A tryptophan near the end of a helix is the landmark of this site on the cyclic nucleotide-binding domain-containing protein from an Actinomycetes bacterium. The binder is a 77-residue miniprotein with three helices.

Target: MSEPTTPFRAKGLFAGLTTDDVEGIVRVGEPVTFEPDHAIFESGDGGDAMYVITEGEARVEVGGRSHVLGPGDVFGEMALLAPGKRMATVRAVSAVAALRVPAEAFQTFLLQHPAVGISIMKQLVLRLREVEQRIEAWMA

Starting design: SSELFELVEEHLDEFDEFAESLGLEGAPEAFYKYFRRLMRIKLRRLVRQGVTAEELREHFEEAVDVFMDQFDDLFPV

Folding the sequences together gives this model.
Amino acid sequence: MSEPTTPFRAKGLFAGLTTDDVEGIVRVGEPVTFEPDHAIFESGDGGDAMYVITEGEARVEVGGRSHVLGPGDVFGEMALLAPGKRMATVRAVSAVAALRVPAEAFQTFLLQHPAVGISIMKQLVLRLREVEQRIEAWMA
Amino acid sequence: SSELFELVEEHLDEFDEFAESLGLEGAPEAFYKYFRRLMRIKLRRLVRQGVTAEELREHFEEAVDVFMDQFDDLFPV
Repeated sequence: MSEPTTPFRAKGLFAGLTTDDVEGIVRVGEPVTFEPDHAIFESGDGGDAMYVITEGEARVEVGGRSHVLGPGDVFGEMALLAPGKRMATVRAVSAVAALRVPAEAFQTFLLQHPAVGISIMKQLVLRLREVEQRIEAWMA
Repeated sequence: SSELFELVEEHLDEFDEFAESLGLEGAPEAFYKYFRRLMRIKLRRLVRQGVTAEELREHFEEAVDVFMDQFDDLFPV
């Protein structure tokens, strides 16, 4: 019996990944659940995993801004690439089911699939160039 | 004049308090310091160009919005 696969939207840092790469990342994830109103993590917490929402909705809160995430959305992905504290609070709005992808599992995956790492590096460079261009335009 | 340049520094203090509330470390903190320097340059340039205190406040608020837009792009949750 095949397991349902929740589509993981390949955007942002993961925009250059193939469907096979995305599925590989999902397979190293661990299922987790959260009750409504539970803080999945808070600003200032240590980060060691990203999450892929499979059911329900969560709210991201940072710097007086907020937005809602639903099935297929990813959060917490910066912990995969750089150690550091969470800069936002993510809270379940409804009951949430998610896949938790530990940073160590993702690193092991990258060692086995180095083209994924190269793709992510290219996306980071594009992101930096875009930000630099927008700041230059604002400064003019 | 001299009063508007002091107002720039007051706005930068306000920005510092906002950034402190974000709990920044590492690369996010480095970006804040970089952007703060640019904000100061731009706001002081606007004062030399003759903006009013009200216009300076509006430009400060815009700068904070620009900061957050770029911050969200660089450091997604």

The binder's second and third helices meet that tryptophan, W138, and its neighbors on the target helix, from R127 to M139. The third also reaches target R65, and the binder's tail lies along target G76 and E77. All structures and binding outcomes here come from computation, and none has been measured.

## Candidate 1: M39R

M39, on the binder's second helix, only grazes target W138. With arginine there, the candidate ranks far lower than the start. It cannot be placed reliably on the target, so contacts offer no explanation. One possibility is that the charge disturbs the binder's own packing.

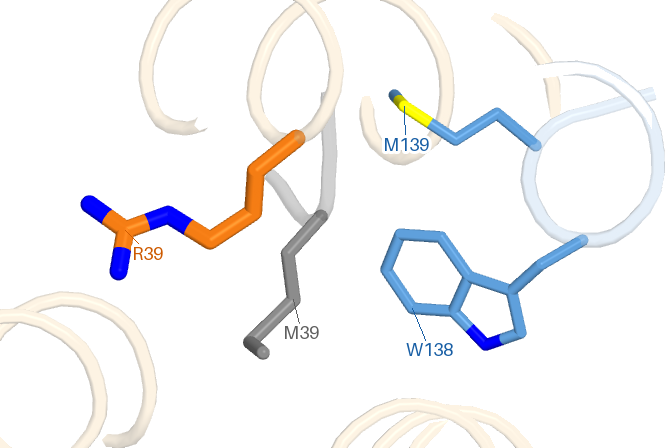
M39R beside target W138 and M139, with the old side chain gray, the new one orange and target residues blue. The close-ups each come from a single predicted structure, whose polar contacts are dashed; the text goes by what most predictions agree on, which may be fewer bonds.

## Candidate 2: I41M

Binder I41, also on the second helix, rests against target M139. Methionine leaves the ranking essentially level and is not kept. It makes only glancing contact with M139, which suggests that a snug fit here matters little.

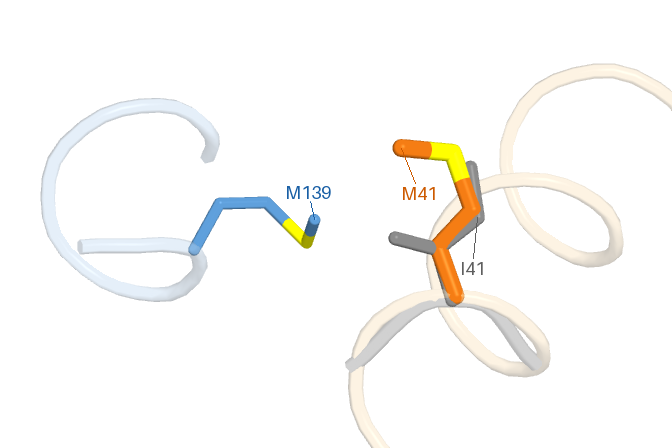
I41M next to target M139.

## Candidate 3: V47I

V47 lies farther along the binder's second helix and has no persistent contact with the target. The predicted effect is neutral, and the start remains the working design. Isoleucine also finds no partner, so its extra carbon presumably adds nothing to the interface.

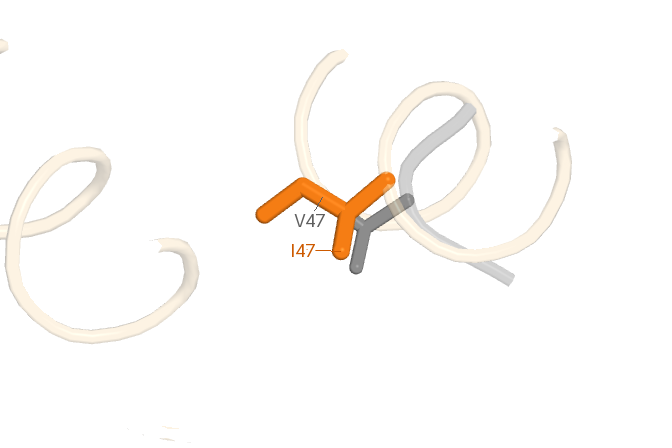
V47I, with no target residue near enough to draw.

## Candidate 4: D73Y

On the binder's third helix, D73 forms a salt bridge with target R134 and lies against target R127, to which its backbone hydrogen-bonds. The modelled interface improves with tyrosine, and this becomes the working design.

Y73 keeps the backbone bond, spreads across target R127, E130, V131 and R134, and hydrogen-bonds to E130. Binder F31 gains contact with target V131, while binder Q70 leaves target I135. The ring probably repays the lost salt bridge by covering the valine and the hydrocarbon stems of the charged side chains.

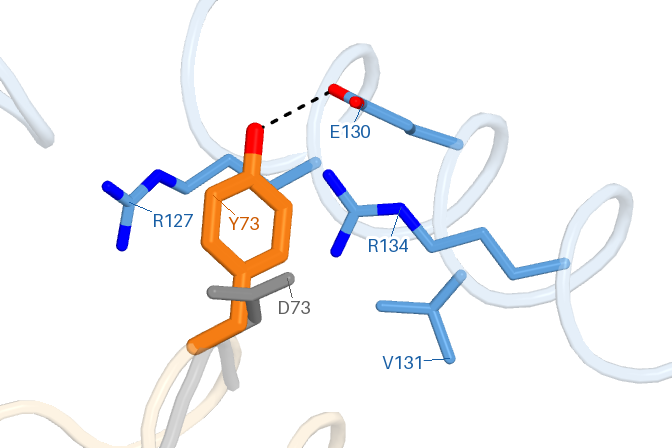
D73Y among target R127, E130, V131 and R134.

## Candidate 5: Q70N

Q70, on the binder's third helix, touches target V131 and R134 and hydrogen-bonds to the latter. Shortening it makes no appreciable difference to the ranking, so glutamine stays. N70 gives up packing against R134 but retains the hydrogen bond and the V131 contact, which appear sufficient.

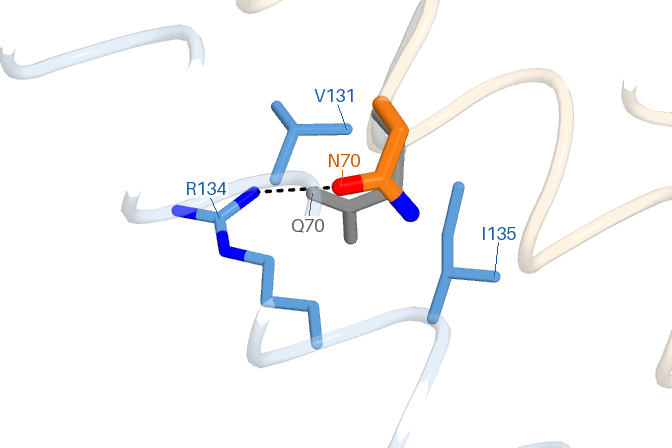
Q70N near target V131, R134 and I135.

## Candidate 6: Y73Q

Glutamine replaces the binder ring that covers target R127, E130, V131 and R134. The predicted effect is negative. Q73 preserves both hydrogen bonds but no longer lies against R134. Binder F31 also loses target V131, and binder D65 loses its bonds to target R65. Tyrosine's value therefore seems to involve its broad surface, beyond hydrogen bonding alone.

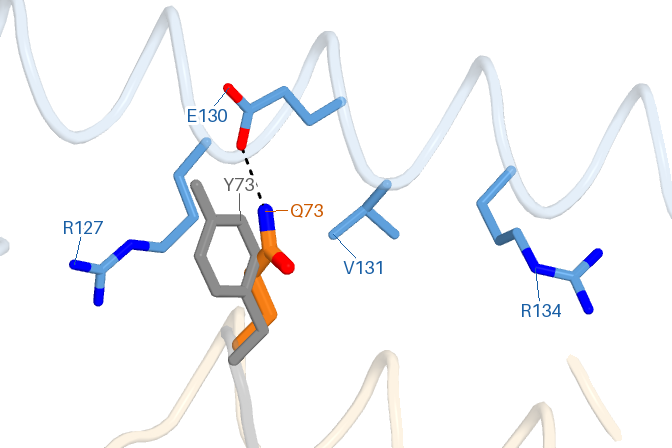
Y73Q with target R127, E130, V131 and R134.

## Candidate 7: P28I+D65V+Y73N

Binder P28, on the second helix, contacts target M87. On the third, D65 makes a salt bridge and a backbone hydrogen bond with target R65, and Y73 covers the target helix. This combination ranks far below the working design. No dependable bound arrangement emerges. Losing both the ring and a charge pair is a plausible cause, but the edits cannot be separated.

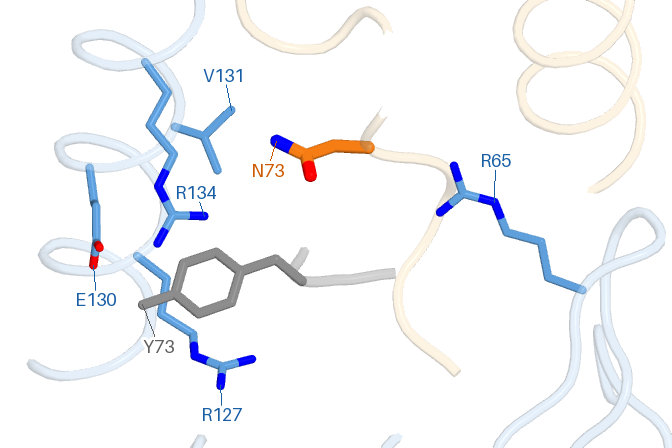
Y73N, with the variant overlaid on the earlier design's pose, near target R65, R127, E130, V131 and R134.

## Candidate 8: I41Y+Y73E+V77Y

Binder I41 touches target M139, and binder Y73 hydrogen-bonds to target E130. The binder's last residue, V77, nestles among target F41, V60 and A88. Here the modelled interface deteriorates sharply.

Y41 still meets M139, while Y77 trades target F41 for H67 and keeps its backbone bond to target G76. E73 places a negative charge near E130, and binder D72 loses a salt bridge to target R65. Repulsion and the missing ring at 73 probably contribute, though the bulkier tail may too.

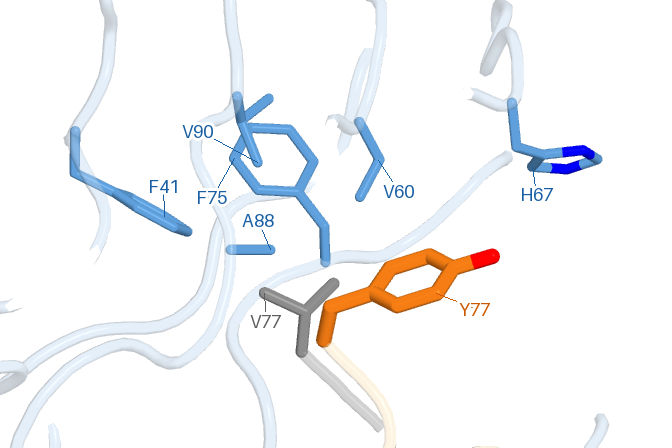
V77Y among target F41, V60, H67, F75, A88 and V90.

## Candidate 9: P28V+E62L+L74I

Binder P28 sits against target M87. On the binder's third helix, E62 skims target W138 and L74 contacts target L128 and V131. The candidate ranks lower. V28 scarcely reaches M87, L62 has no stable partner, and I74 keeps both of leucine's, while binder F31 loses V131. Looser packing may be responsible, with no single edit clearly to blame.

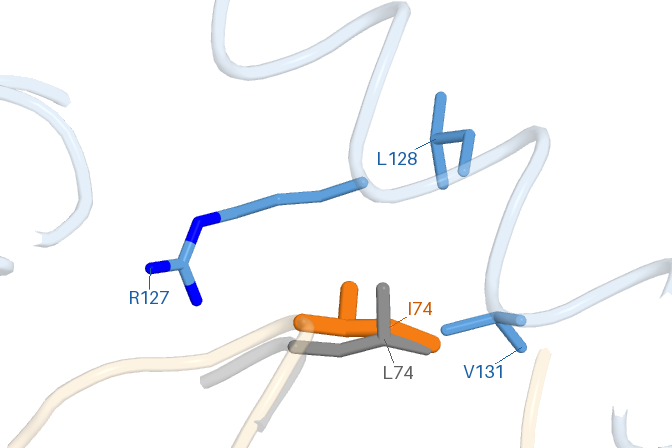
L74I beside target R127, L128 and V131.

## Candidate 10: F31Q

From the binder's second helix, F31 covers target V131 and I135. Glutamine has a negative predicted effect. It only brushes those residues, and binder Q70 loses its hold on target R134, although binder M68 gains target V62. A polar amide is likely a poor substitute for a ring on this nonpolar patch.

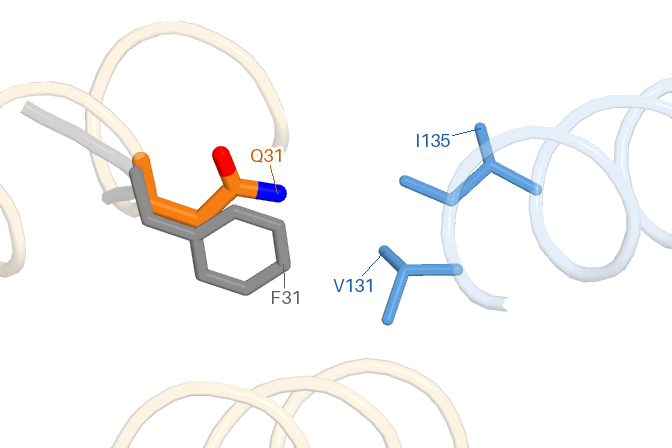
F31Q facing target V131 and I135.

## Candidate 11: L22S+R45M+D65Q

L22, on the binder's first helix, lightly touches target V62 and G63. Binder R45, on the second, hydrogen-bonds to the backbone of target M139, and binder D65 pairs with target R65. The modelled interface deteriorates.

M45 and Q65 make no lasting contacts, and S22 just grazes G63. Binder F18, I41 and D69 also lose their respective links to target G63, M139 and R65. The cost may be spread over both edges of the site.

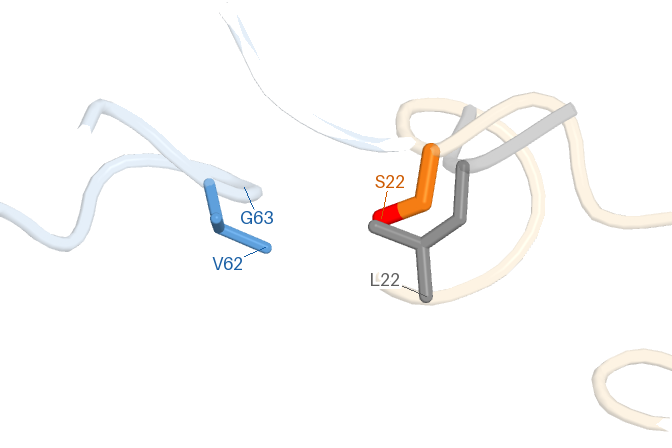
L22S near target V62 and G63.

## Candidate 12: V66F+Q70N+D72L

All three edits fall on the binder's third helix, where V66 touches target W138, Q70 meets target V131 and R134, and D72 forms a salt bridge with target R65. Their predicted effect is positive, and all enter the working design.

F66 spans target R134, I135 and W138, N70 keeps the R134 hydrogen bond, and L72 finds target V62. The binder's tail sheds some contacts with target F41, V60 and M87. Since Q70N alone is neutral, the gain probably comes from nonpolar packing at 66, 72 or both.

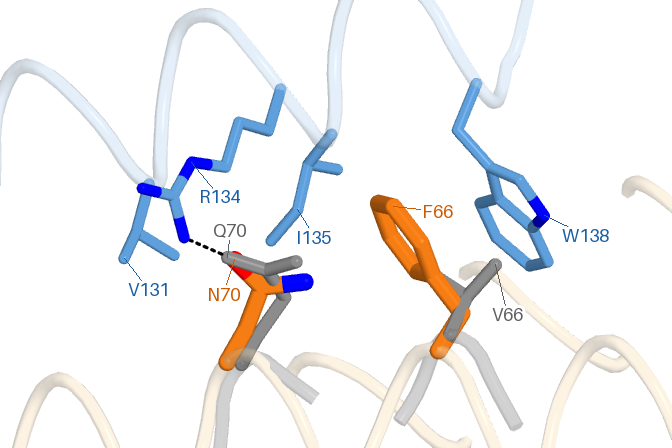
Q70N and V66F against target V131, R134, I135 and W138.

## Candidate 13: L22V

In the new working design, binder L22 sits at the fringe of target V62, G63 and M87. Valine ranks lower. Yet it meets M87 more firmly, and binder M68 and V77 gain contacts, while binder P76 loses target L13. These mixed changes do not explain the result.

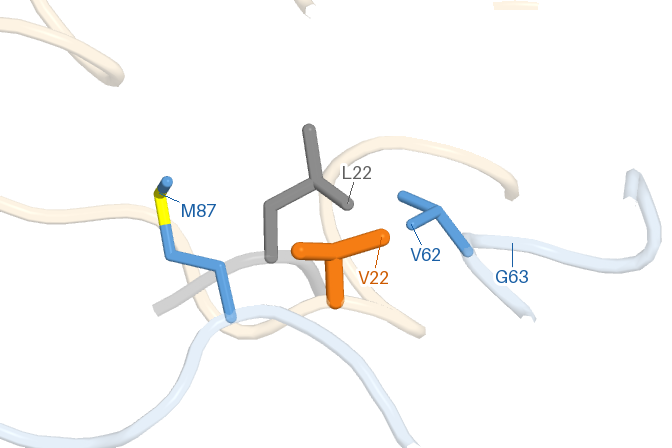
L22V with target V62, G63 and M87.

## Candidate 14: L74Y

Binder L74 now fits among target R127, L128 and V131. With tyrosine, the modelled interface deteriorates. Y74 keeps the first two contacts but loses V131. Its longer, polar-tipped side chain probably suits this space less well than leucine does.

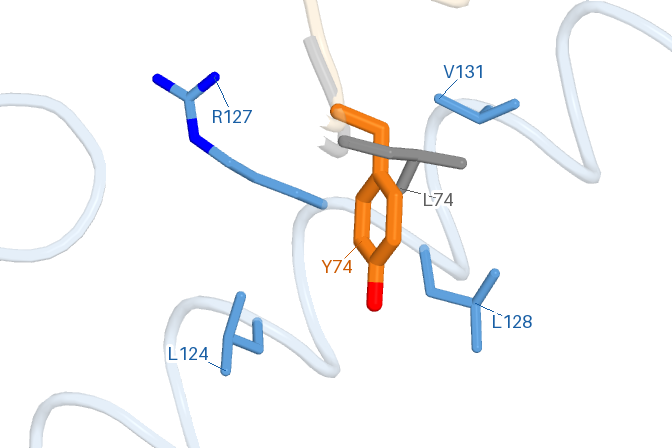
L74Y among target L124, R127, L128 and V131.

## Candidate 15: I41K

This edit introduces a charge where binder I41 leans on target M139. The ranking hardly moves, and isoleucine is retained. Lysine maintains the contact, presumably through its hydrocarbon stem. Like the methionine result, this points to a tolerant position.

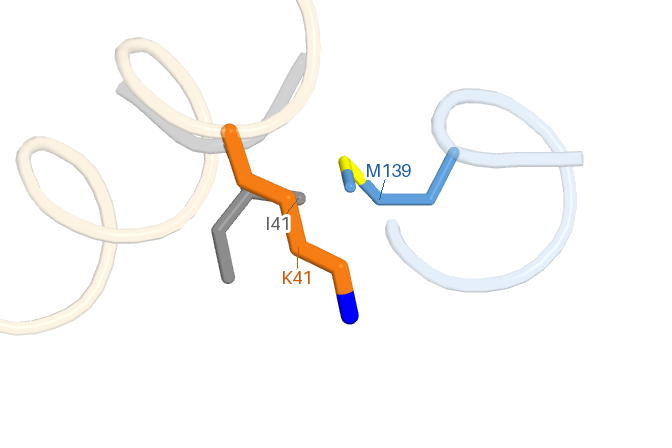
I41K beside target M139.

## Candidate 16: I41K+M68S+Y73R

Binder I41 contacts target M139, M68 on the binder's third helix lies along target R65, and binder Y73 reaches from target R127 to R134. The predicted effect is strongly negative.

K41 keeps its contact, but S68 hardly reaches R65, which also loses its salt bridge with binder D69. R73 drops the bond to target E130 and brings positive charge close to R134. As I41K is neutral alone, suspicion falls on repulsion at 73 and lost packing at 68 and 73.

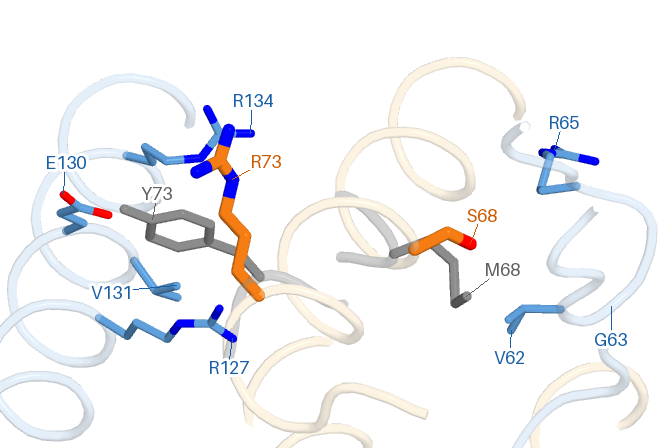
Y73R and M68S with target V62, G63, R65, R127, E130, V131 and R134.

## Candidate 17: Y34M+K42M+F75Y

On the binder's second helix, Y34 grazes target I135, while K42 lies against target W138 and M139 and hydrogen-bonds to the W138 backbone. In the binder's tail, F75 contacts target M78. The candidate ranks much lower.

M34 reaches target L128, M42 adds I135 but loses the hydrogen bond, and Y75 leaves M78 for a faint contact with target R127. Binder F31 loses I135 and binder L74 loses L128. The binder appears to shift, perhaps because anchors at both 42 and 75 are disturbed.

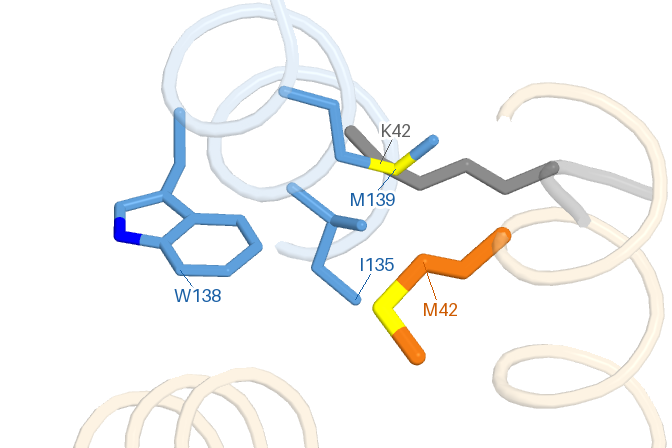
K42M near target I135, W138 and M139, with the old binder overlaid on the new pose.

## Candidate 18: L38A+R45L+F66W

L38, on the binder's second helix, touches target M139, whose backbone accepts a hydrogen bond from binder R45. Binder F66 covers target R134, I135 and W138. Together the edits have a negative predicted effect.

A38 and W66 keep the same partners, but L45 cannot make the hydrogen bond. Binder K42 loses M139 and binder D65 its salt bridge, although binder Y34 and F35 gain contacts. A looser grip on the end of the target helix is one possible cause.

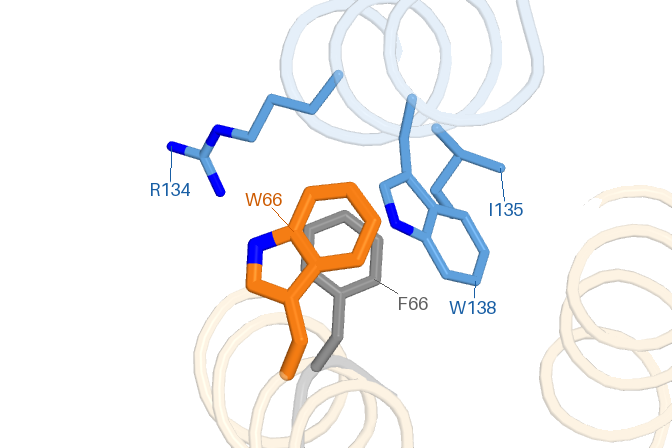
F66W against target R134, I135 and W138.

## The resulting design

The best design is candidate 12, which carries V66F+Q70N+D72L+Y73 in place of the starting residues, the tyrosine inherited from D73Y. It ranks far higher than the start, and its interface is predicted with confidence.

Final sequence: SSELFELVEEHLDEFDEFAESLGLEGAPEAFYKYFRRLMRIKLRRLVRQGVTAEELREHFEEAVDFFMDNFLYLFPV

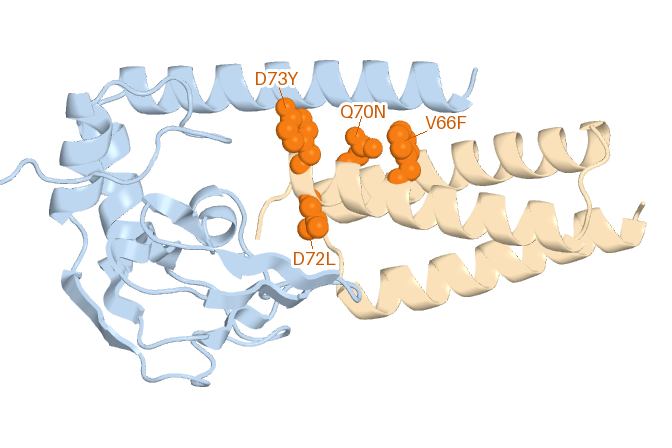
The whole final complex, with the target pale blue, the binder pale orange and side chains that differ from the start as orange spheres.

## What the target wants

The predictions favor broad nonpolar coverage of the target helix from R127 to M139. The clearest evidence supports binder Y73, which combines a ring with a hydrogen bond to target E130, binder F31 over target V131 and I135, and binder L74 beside target L128. Phenylalanine at binder position 66 and leucine at 72 are favored together, though their separate contributions are unknown. Leucine is also preferred to valine at 22.

Polar contacts frame this patch. Either glutamine or asparagine at binder position 70 serves target R134. Binder K42 and R45 bond to the backbone at the end of the target helix, and binder D65 and D69 pair with target R65. These charged residues look worth preserving, as do binder M68, F75 and V77, but the evidence comes only from combined edits and modelled contacts.

Binder positions 41 and 47 tolerate the single edits tried, without gain. The predictions disfavor arginine at 39, glutamine at 31 or 73, and tyrosine at 74. A charge at 73 also looks risky: with target E130 on one side and R134 on the other, either sign can meet its like.